The target is the quinol monooxygenase YgiN from Burkholderiaceae: MQAKIAVIGTLRISPQQVRKVIPHLRTLIEASRLHEGCIAYDVAEDCFEPGVIRVSEIWNDRECLESHISHPDVQPWHAALRSFDVLESRYVVLEVSGANVI

The starting binder is a nanobody, numbered sequentially along its chain: QVQLQESGGGSVQAGGSLRLSCVASGSSISSYDMDWYRQAPGKQRELVAGISKDGTELYGDFVKGRFTISRDNAKNTVYLQMDSLKPEDTAVYYCAAIKFLLALGPETYWGHGTQVTVSS

Predicted structure:
Amino acid sequence: MQAKIAVIGTLRISPQQVRKVIPHLRTLIEASRLHEGCIAYDVAEDCFEPGVIRVSEIWNDRECLESHISHPDVQPWHAALRSFDVLESRYVVLEVSGANVI
Amino acid sequence: QVQLQESGGGSVQAGGSLRLSCVASGSSISSYDMDWYRQAPGKQRELVAGISKDGTELYGDFVKGRFTISRDNAKNTVYLQMDSLKPEDTAVYYCAAIKFLLALGPETYWGHGTQVTVSS
Repeated sequence: MQAKIAVIGTLRISPQQVRKVIPHLRTLIEASRLHEGCIAYDVAEDCFEPGVIRVSEIWNDRECLESHISHPDVQPWHAALRSFDVLESRYVVLEVSGANVI
Repeated sequence: QVQLQESGGGSVQAGGSLRLSCVASGSSISSYDMDWYRQAPGKQRELVAGISKDGTELYGDFVKGRFTISRDNAKNTVYLQMDSLKPEDTAVYYCAAIKFLLALGPETYWGHGTQVTVSS
């Protein structure tokens, strides 16, 4: 069985800037979902903590994740992020031994 | 983990020039985007200039061609040449190294800052 990759992350932006960052996030998400091996790419605002953005990604394998990270389509997001106050960025990459559809 | 140390700040008359240096240790800057920020008392920190790992430069609107960022990966150093300085440029200048281990979230490492004072 091929191992799957899950990514769980937190991005904290100044609460006053969240509305301005959303269009750039949408562009990143739409591009990322088309990248080879992307099973899920979900980004949501935390409903309790203003400025906190939660990230969930599922990738076919590590090669797909690494290709995504270096893909030219992510560069506009990197450029845009320089205009915002990133207060915290934290993530975990998990190798999963199996997944069952129920 | 990269550590950054700025130098080259000081006092200068309006119209003068300064060259800031940021020396990195602990890691090569070849894998980082490198930025200069500044912060005056009571103001928010603002981007002055950035240079990506591929050499692409960007500048804050207020720079208007007066400053030039450059990097020397062999010396593990990034520079900010500041010409035609104005009293409004008075601030603490910070070097930052940015790495994206994931597409969405950056890791940012900050220097300690160097004071630039421009008197009229």

All structures and binding outcomes here are predictions from modelled complexes, not measurements.

Problem: What does P106→I do in the binder's CDR3?

Solution: It brings a large predicted gain and becomes the incumbent. The starting design has no reliable placement, whereas I106 rests against target L81 and V86 and forms a backbone hydrogen bond with S89. Replacing proline frees a backbone NH and adds a branched hydrophobic side chain, and either may help anchor the loop.

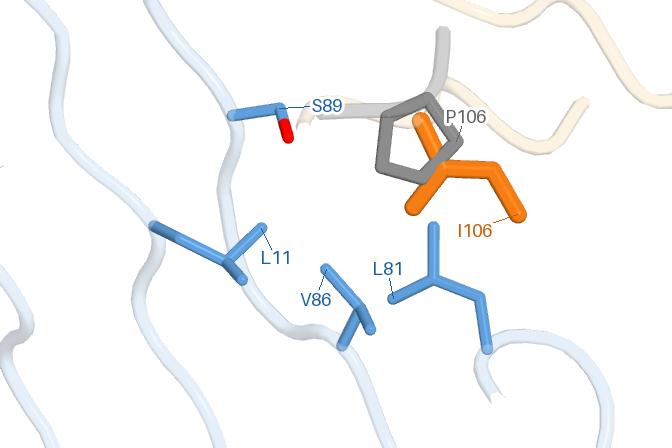
P106→I near target L11, L81, V86 and S89, with the old side chain gray, the new one orange and target residues blue. Throughout, dashed lines are the polar contacts of just the one model drawn; the description keeps to bonds found in a majority of the models.

Problem: How does the mutant D35→V/G105→Q/I106→S fare?

Solution: The modelled interface deteriorates sharply, leaving no dependable pose. In the incumbent, D35 of CDR1 forms a salt bridge with target R82, and G105 skims target L11, L81, S89 and Y91. Lost charge, crowding at 105 and the loss of isoleucine's hydrophobic contacts could all contribute.

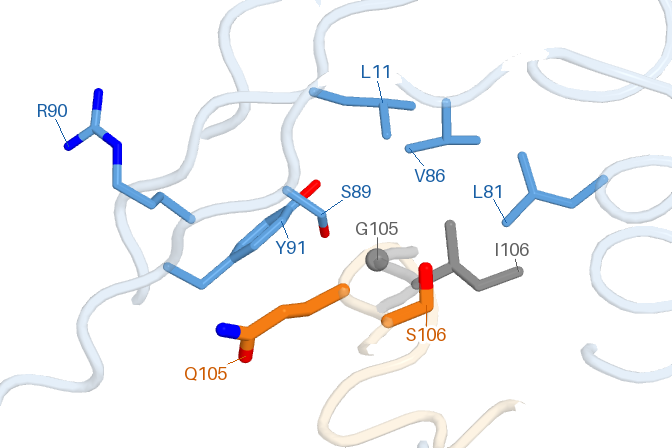
I106→S and G105→Q beside target L81, V86, S89 and Y91.

Problem: What follows from D33→Y/G50→D/L101→Y?

Solution: A large predicted loss follows, and the binder cannot be placed with confidence. The mutant removes D33's salt bridge to target R82 and enlarges L101, which lay against target S89 and Y91. G50, in CDR2, had no consistent contact. The effects cannot be separated.

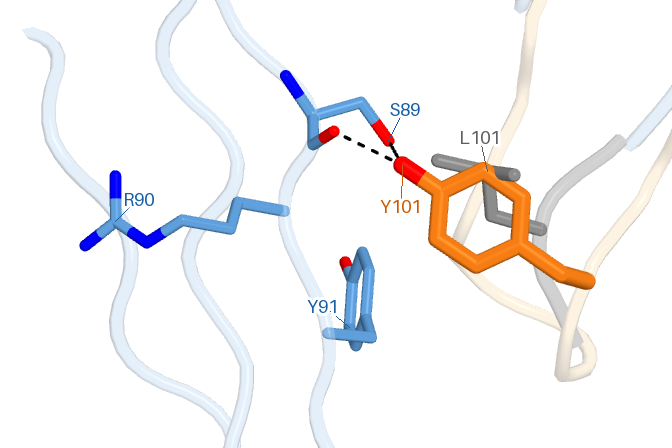
L101→Y beside target S89, R90 and Y91.

Problem: Can CDR3 accommodate L102→R?

Solution: This substitution is predicted to be strongly deleterious. L102 sits among target V7, I69, Y91 and V93, and with arginine no convincing complex emerges. That largely nonpolar patch probably offers little compensation for burying a charge.

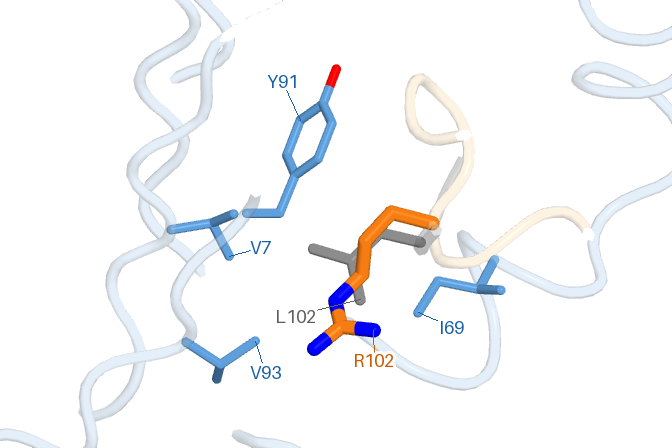
L102→R among target V7, I69, Y91 and V93.

Problem: What does D35→V do on its own?

Solution: The mutant is predicted to bind more weakly. The salt bridge to target R82 gives way to a glancing contact. Binder I98 and F100 now lean on that arginine, but nonpolar contact apparently does not replace the charge pairing.

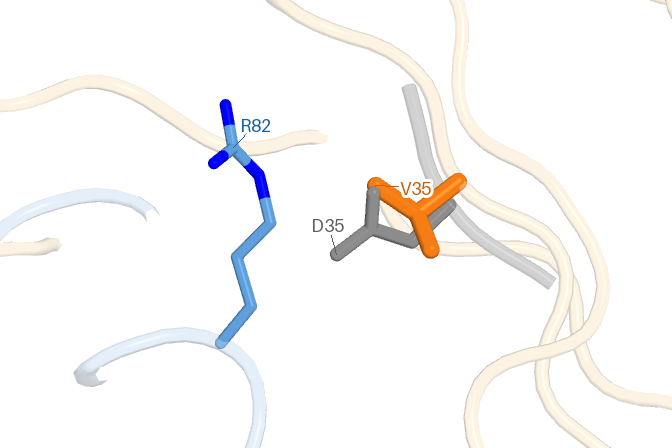
D35→V beside target R82.

Problem: What happens with D35→Y/L101→I/L104→A?

Solution: The modelled interface deteriorates. Y35 lies against target R82, but the salt bridges from positions 35 and 33 both disappear. I101 keeps target Y91 and loses S89. A104 retains Y91 and the backbone hydrogen bond to target W77, but gives up leucine's nonpolar contacts with L28, Y41, V55 and W77, probably leaving that pocket underfilled.

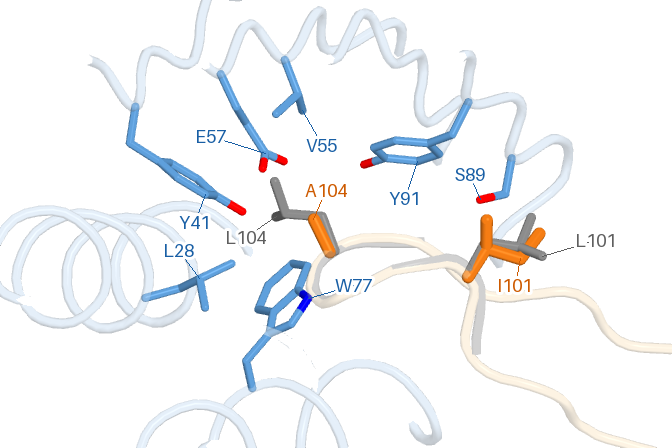
L104→A and L101→I with target L28, Y41, V55, W77, S89 and Y91.

Problem: How does G50→Y/I51→L/A103→R compare with the incumbent?

Solution: It is predicted to bind much more weakly, with no trustworthy pose. Neither CDR2 position had a lasting contact. A103, however, nestled against target H68 and V74, with backbone hydrogen bonds to W77 and H78. Arginine may be too long there, though the CDR2 substitutions could also matter.

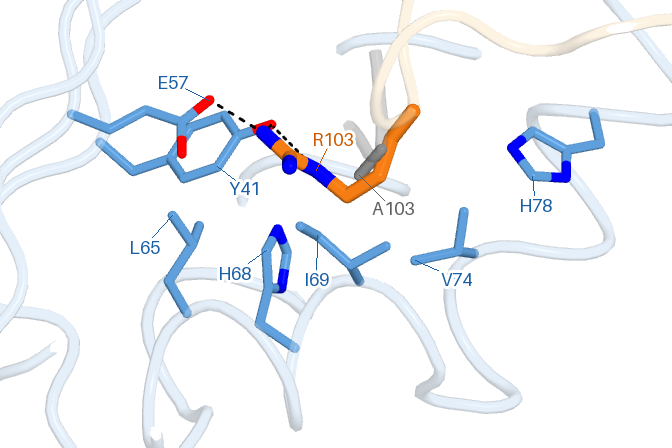
A103→R near target Y41, H68, V74 and H78.

Problem: What comes of F100→I/A103→M/L104→R, all in CDR3?

Solution: The predicted loss is large, and the pose becomes uncertain. The mutant removes F100's ring from target H78 and L81, enlarges A103, and puts a charge where L104 filled a hydrophobic pocket. The charge is a plausible culprit, but it is not tested alone.

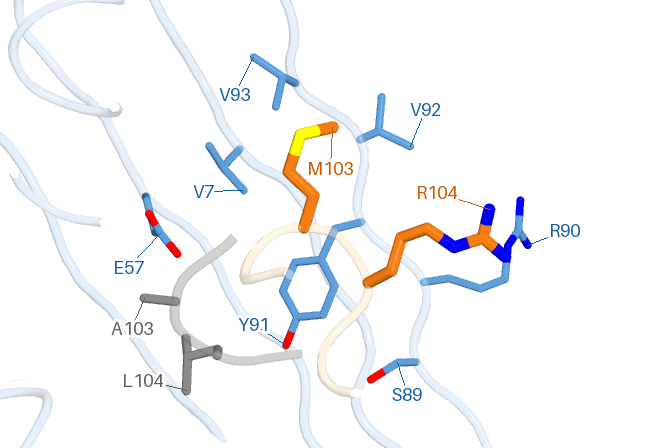
L104→R and A103→M, laid onto the earlier design's pose, near target V7, E57, Y91 and V93.

Problem: What is the effect of D33→Y/S52→N/L58→M?

Solution: The modelled interface improves, and this mutant becomes the incumbent. Y33 trades a salt bridge for close contact with target R82. In CDR2, N52 hydrogen-bonds to R82 where serine had no regular partner, and M58 meets it more fully than leucine did. Binder F100 joins them. Enclosing the arginine seems useful, although no single substitution can take the credit. Evidently D33→Y is tolerable with these companions.

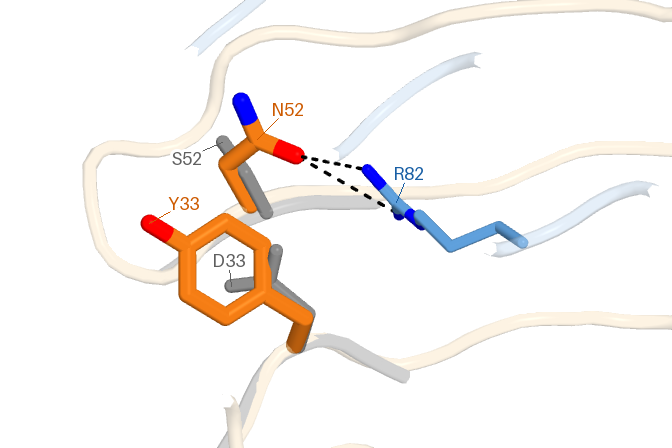
D33→Y and S52→N around target R82.

Problem: Where does N52→L/I98→Y/F100→S lead?

Solution: It leads to a large predicted loss and no settled complex. All three positions contacted target R82. Leucine cannot make N52's side-chain hydrogen bond, tyrosine may crowd position 98 in CDR3, and serine is unlikely to cover target H78 and L81 as F100 did.

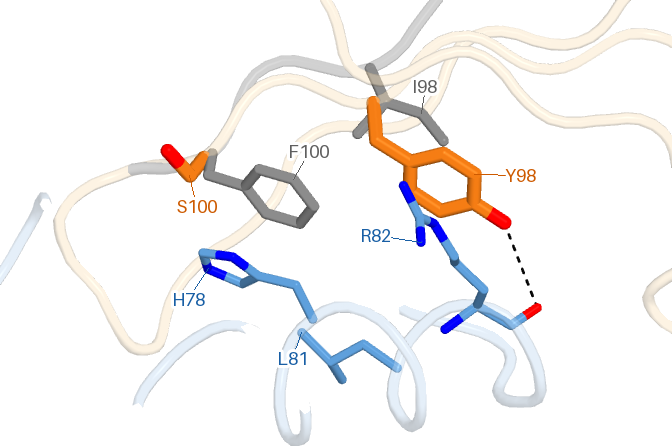
F100→S and I98→Y near target H78, L81 and R82.

Problem: What about I51→Y/L101→Y/I106→T?

Solution: The combination is predicted to be deleterious. Y51 gains a backbone hydrogen bond to target R82, but Y101 leaves target S89 and Y91 and only grazes I69. T106 keeps its backbone bond to S89 while losing L81 and V86, and binder L104 loses its bond to target W77. New contacts, including binder framework Q44 with target S14, apparently fail to offset the looser CDR3.

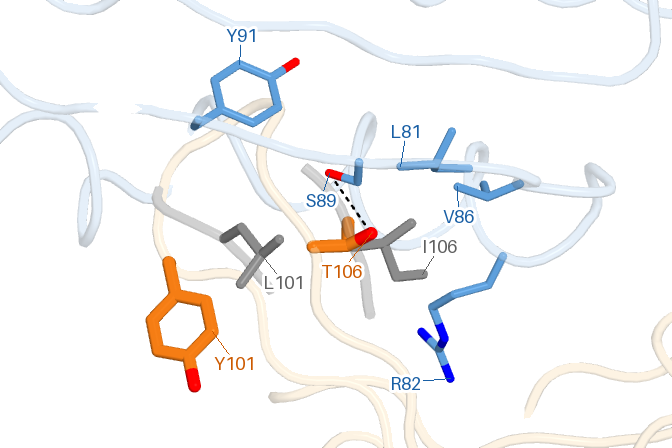
I106→T and L101→Y near target L81, V86, S89 and Y91.

Problem: How does the interface respond to I51→L/A103→N/L104→F?

Solution: The mutant is predicted to bind more tightly and replaces the incumbent. N103 keeps the backbone bond to target W77 and hydrogen-bonds to Y41, H68 and H78. F104 reaches target L11 and L25 while retaining L28, Y41, V55 and W77, though it gives up Y91 and its own backbone bond. L51 gains a backbone bond to target R82, and binder Y33 now hydrogen-bonds to Q75 and H78. Matching an amide to polar partners and a ring to the pocket plausibly outweighs the contacts shed by binder L101 and L102.

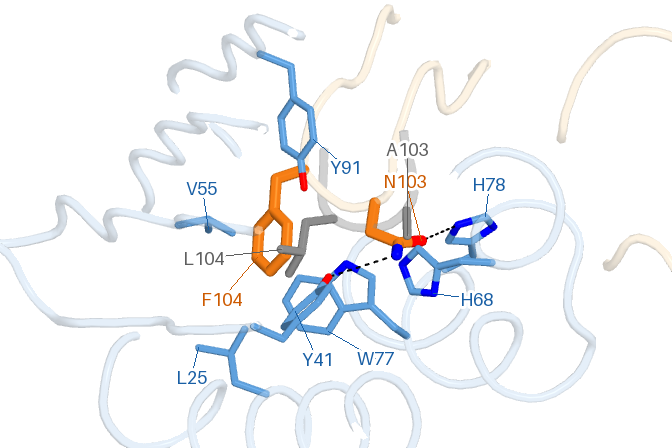
L104→F and A103→N among target L25, Y41, V55, H68, W77 and H78.

Problem: What results from D35→G/I98→V/G105→L?

Solution: The modelled interface deteriorates greatly, with no credible pose. The salt bridge to target R82 is removed again, while I98 had only brushed that residue. G105 lay close to target S89 and Y91, where leucine might clash or restrict the loop's turn.

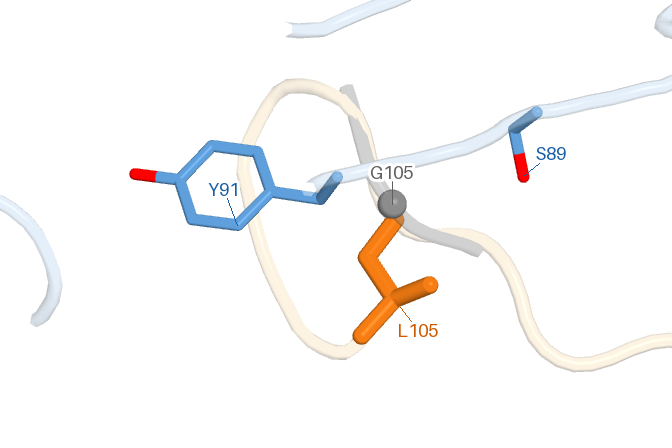
G105→L beside target S89 and Y91.

Problem: What does Y33→H/I98→T/F104→I change?

Solution: It produces a large predicted loss. H33 stays against target R82 but lacks tyrosine's hydrogen bonds to Q75 and H78, and T98 has no persistent contact. I104 loses target L11 and Y41, although it recovers Y91 and the backbone bond to W77. Shorter reach at 33 and 104 may contribute, but the contacts do not fully explain so large a drop.

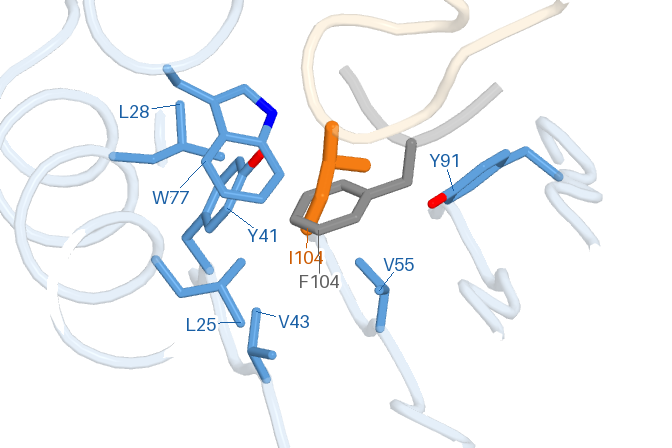
F104→I among target L25, L28, Y41, V55, W77 and Y91.

Problem: How does the single substitution F100→R fare?

Solution: Binding is predicted to weaken. Phenylalanine covered target H78, L81 and R82, whereas arginine finds no stable partner, perhaps because R82 repels it. Binder L101 takes over contact with H78 and L81, but Y33 loses its hydrogen bonds, suggesting that the ring also supports its neighbours.

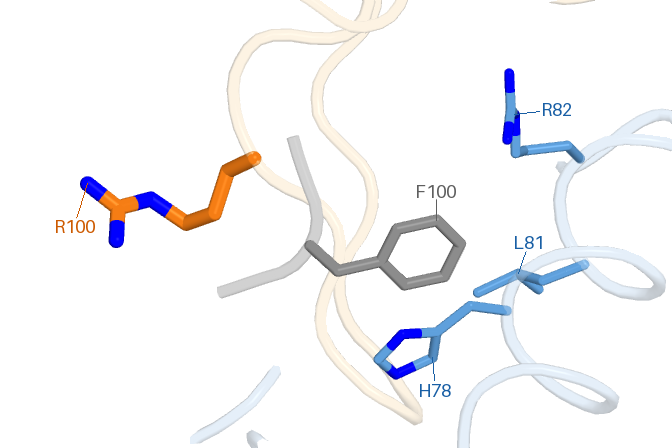
F100→R near target H78, L81 and R82.

Problem: What is the outcome of Y33→R/N52→S/F104→W?

Solution: The mutant is predicted to be highly deleterious, and its placement is unresolved. It puts a positive charge near target R82, shortens a hydrogen-bonding partner of that residue, and may overfill the pocket holding F104. Any of these could be responsible.

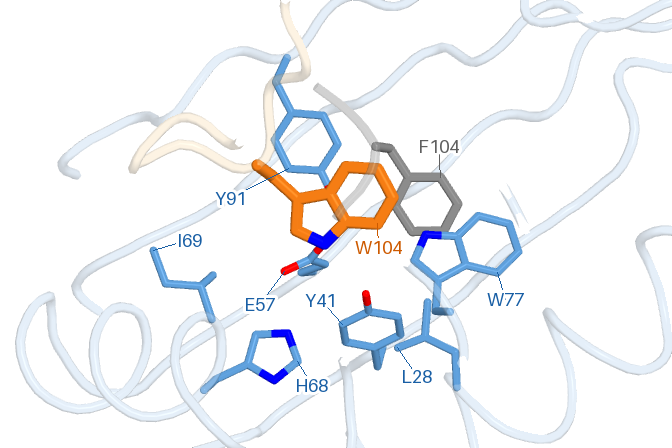
F104→W, laid onto the earlier design's pose, near target L28, Y41, W77 and Y91.

Problem: What do we get from Y33→S/G50→I/N52→H?

Solution: We get a predicted loss. S33 hydrogen-bonds to target R82 but abandons Q75 and H78, while H52 exchanges the R82 bond for contact with Q75. I50 now lies against target A79 and R82, and binder D54 bonds to Q75. However, binder Y37 and L51 lose their bonds to R82, so the rearranged network appears less favourable.

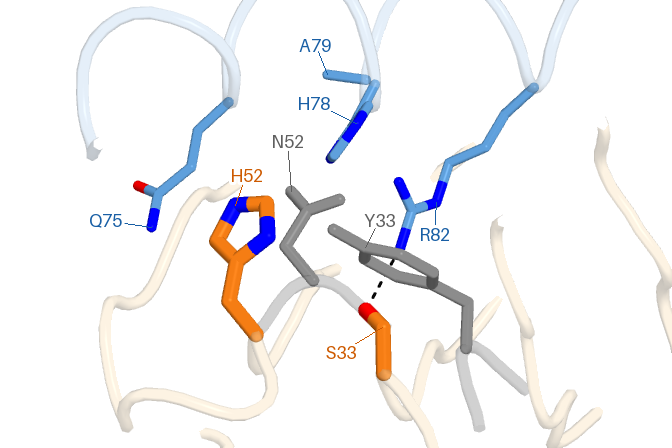
Y33→S and N52→H near target Q75, H78, A79 and R82.

Problem: What does Y33→R/F100→A/L101→Y do?

Solution: It is predicted to bind far more weakly, yielding no reliable complex. The rings at 33 and 100, both against target H78 and R82, are removed together. L101 only grazed target I69, so losing those rings and adding a positive charge seems the likelier explanation.

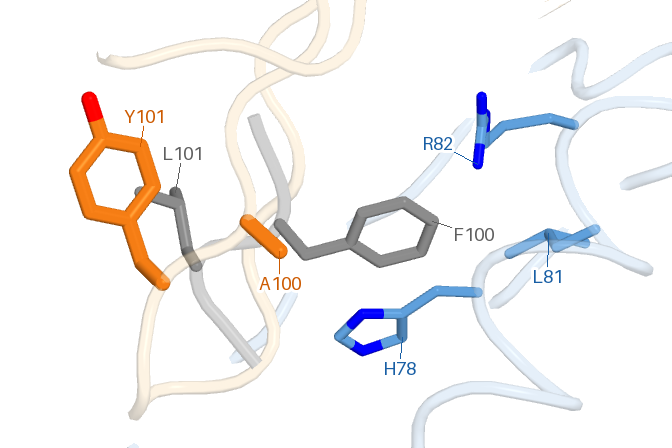
F100→A and L101→Y, laid onto the earlier design's pose, near target H78, L81 and R82.

The best design overall carries P106→I, D33→Y/S52→N/L58→M and I51→L/A103→N/L104→F. It is a large predicted gain over the start, with a moderately confident modelled interface: QVQLQESGGGSVQAGGSLRLSCVASGSSISSYYMDWYRQAPGKQRELVAGLNKDGTEMYGDFVKGRFTISRDNAKNTVYLQMDSLKPEDTAVYYCAAIKFLLNFGIETYWGHGTQVTVSS

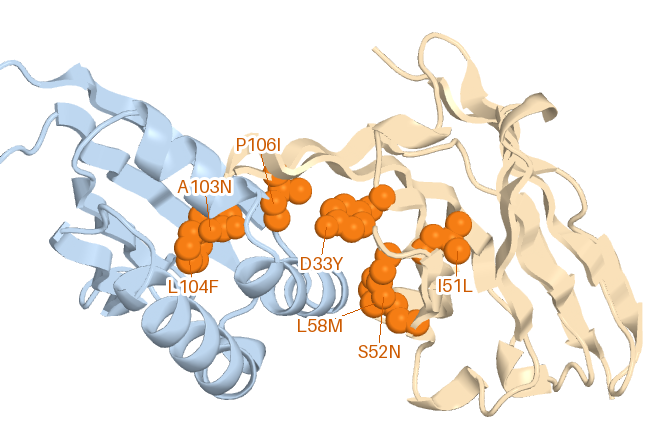
The final complex, with the target pale blue, the binder pale orange and side chains that differ from the start as orange spheres.

What does this target want from a binder? The predictions favour surrounding target R82 with an acid at binder position 35, a hydrogen-bonding amide at 52, methionine at 58, and aromatic rings at 33 and 100, with Y33 also reaching target Q75 and H78. Binder Y37 and L51 add bonds involving backbone atoms.

In CDR3, they favour leucine at 102 against target I69 and Y91, asparagine at 103 for target Y41, H68 and H78, phenylalanine at 104 for the pocket lined by L11, L25, L28, V55 and W77, and isoleucine at 106 against L81 and V86.

Single substitutions argue against proline at 106, arginine at 100 or 102, and replacing D35 with valine. Combined mutants suggest, less certainly, avoiding arginine at 33, 103 or 104, shrinking the hydrophobic anchors, and enlarging G105.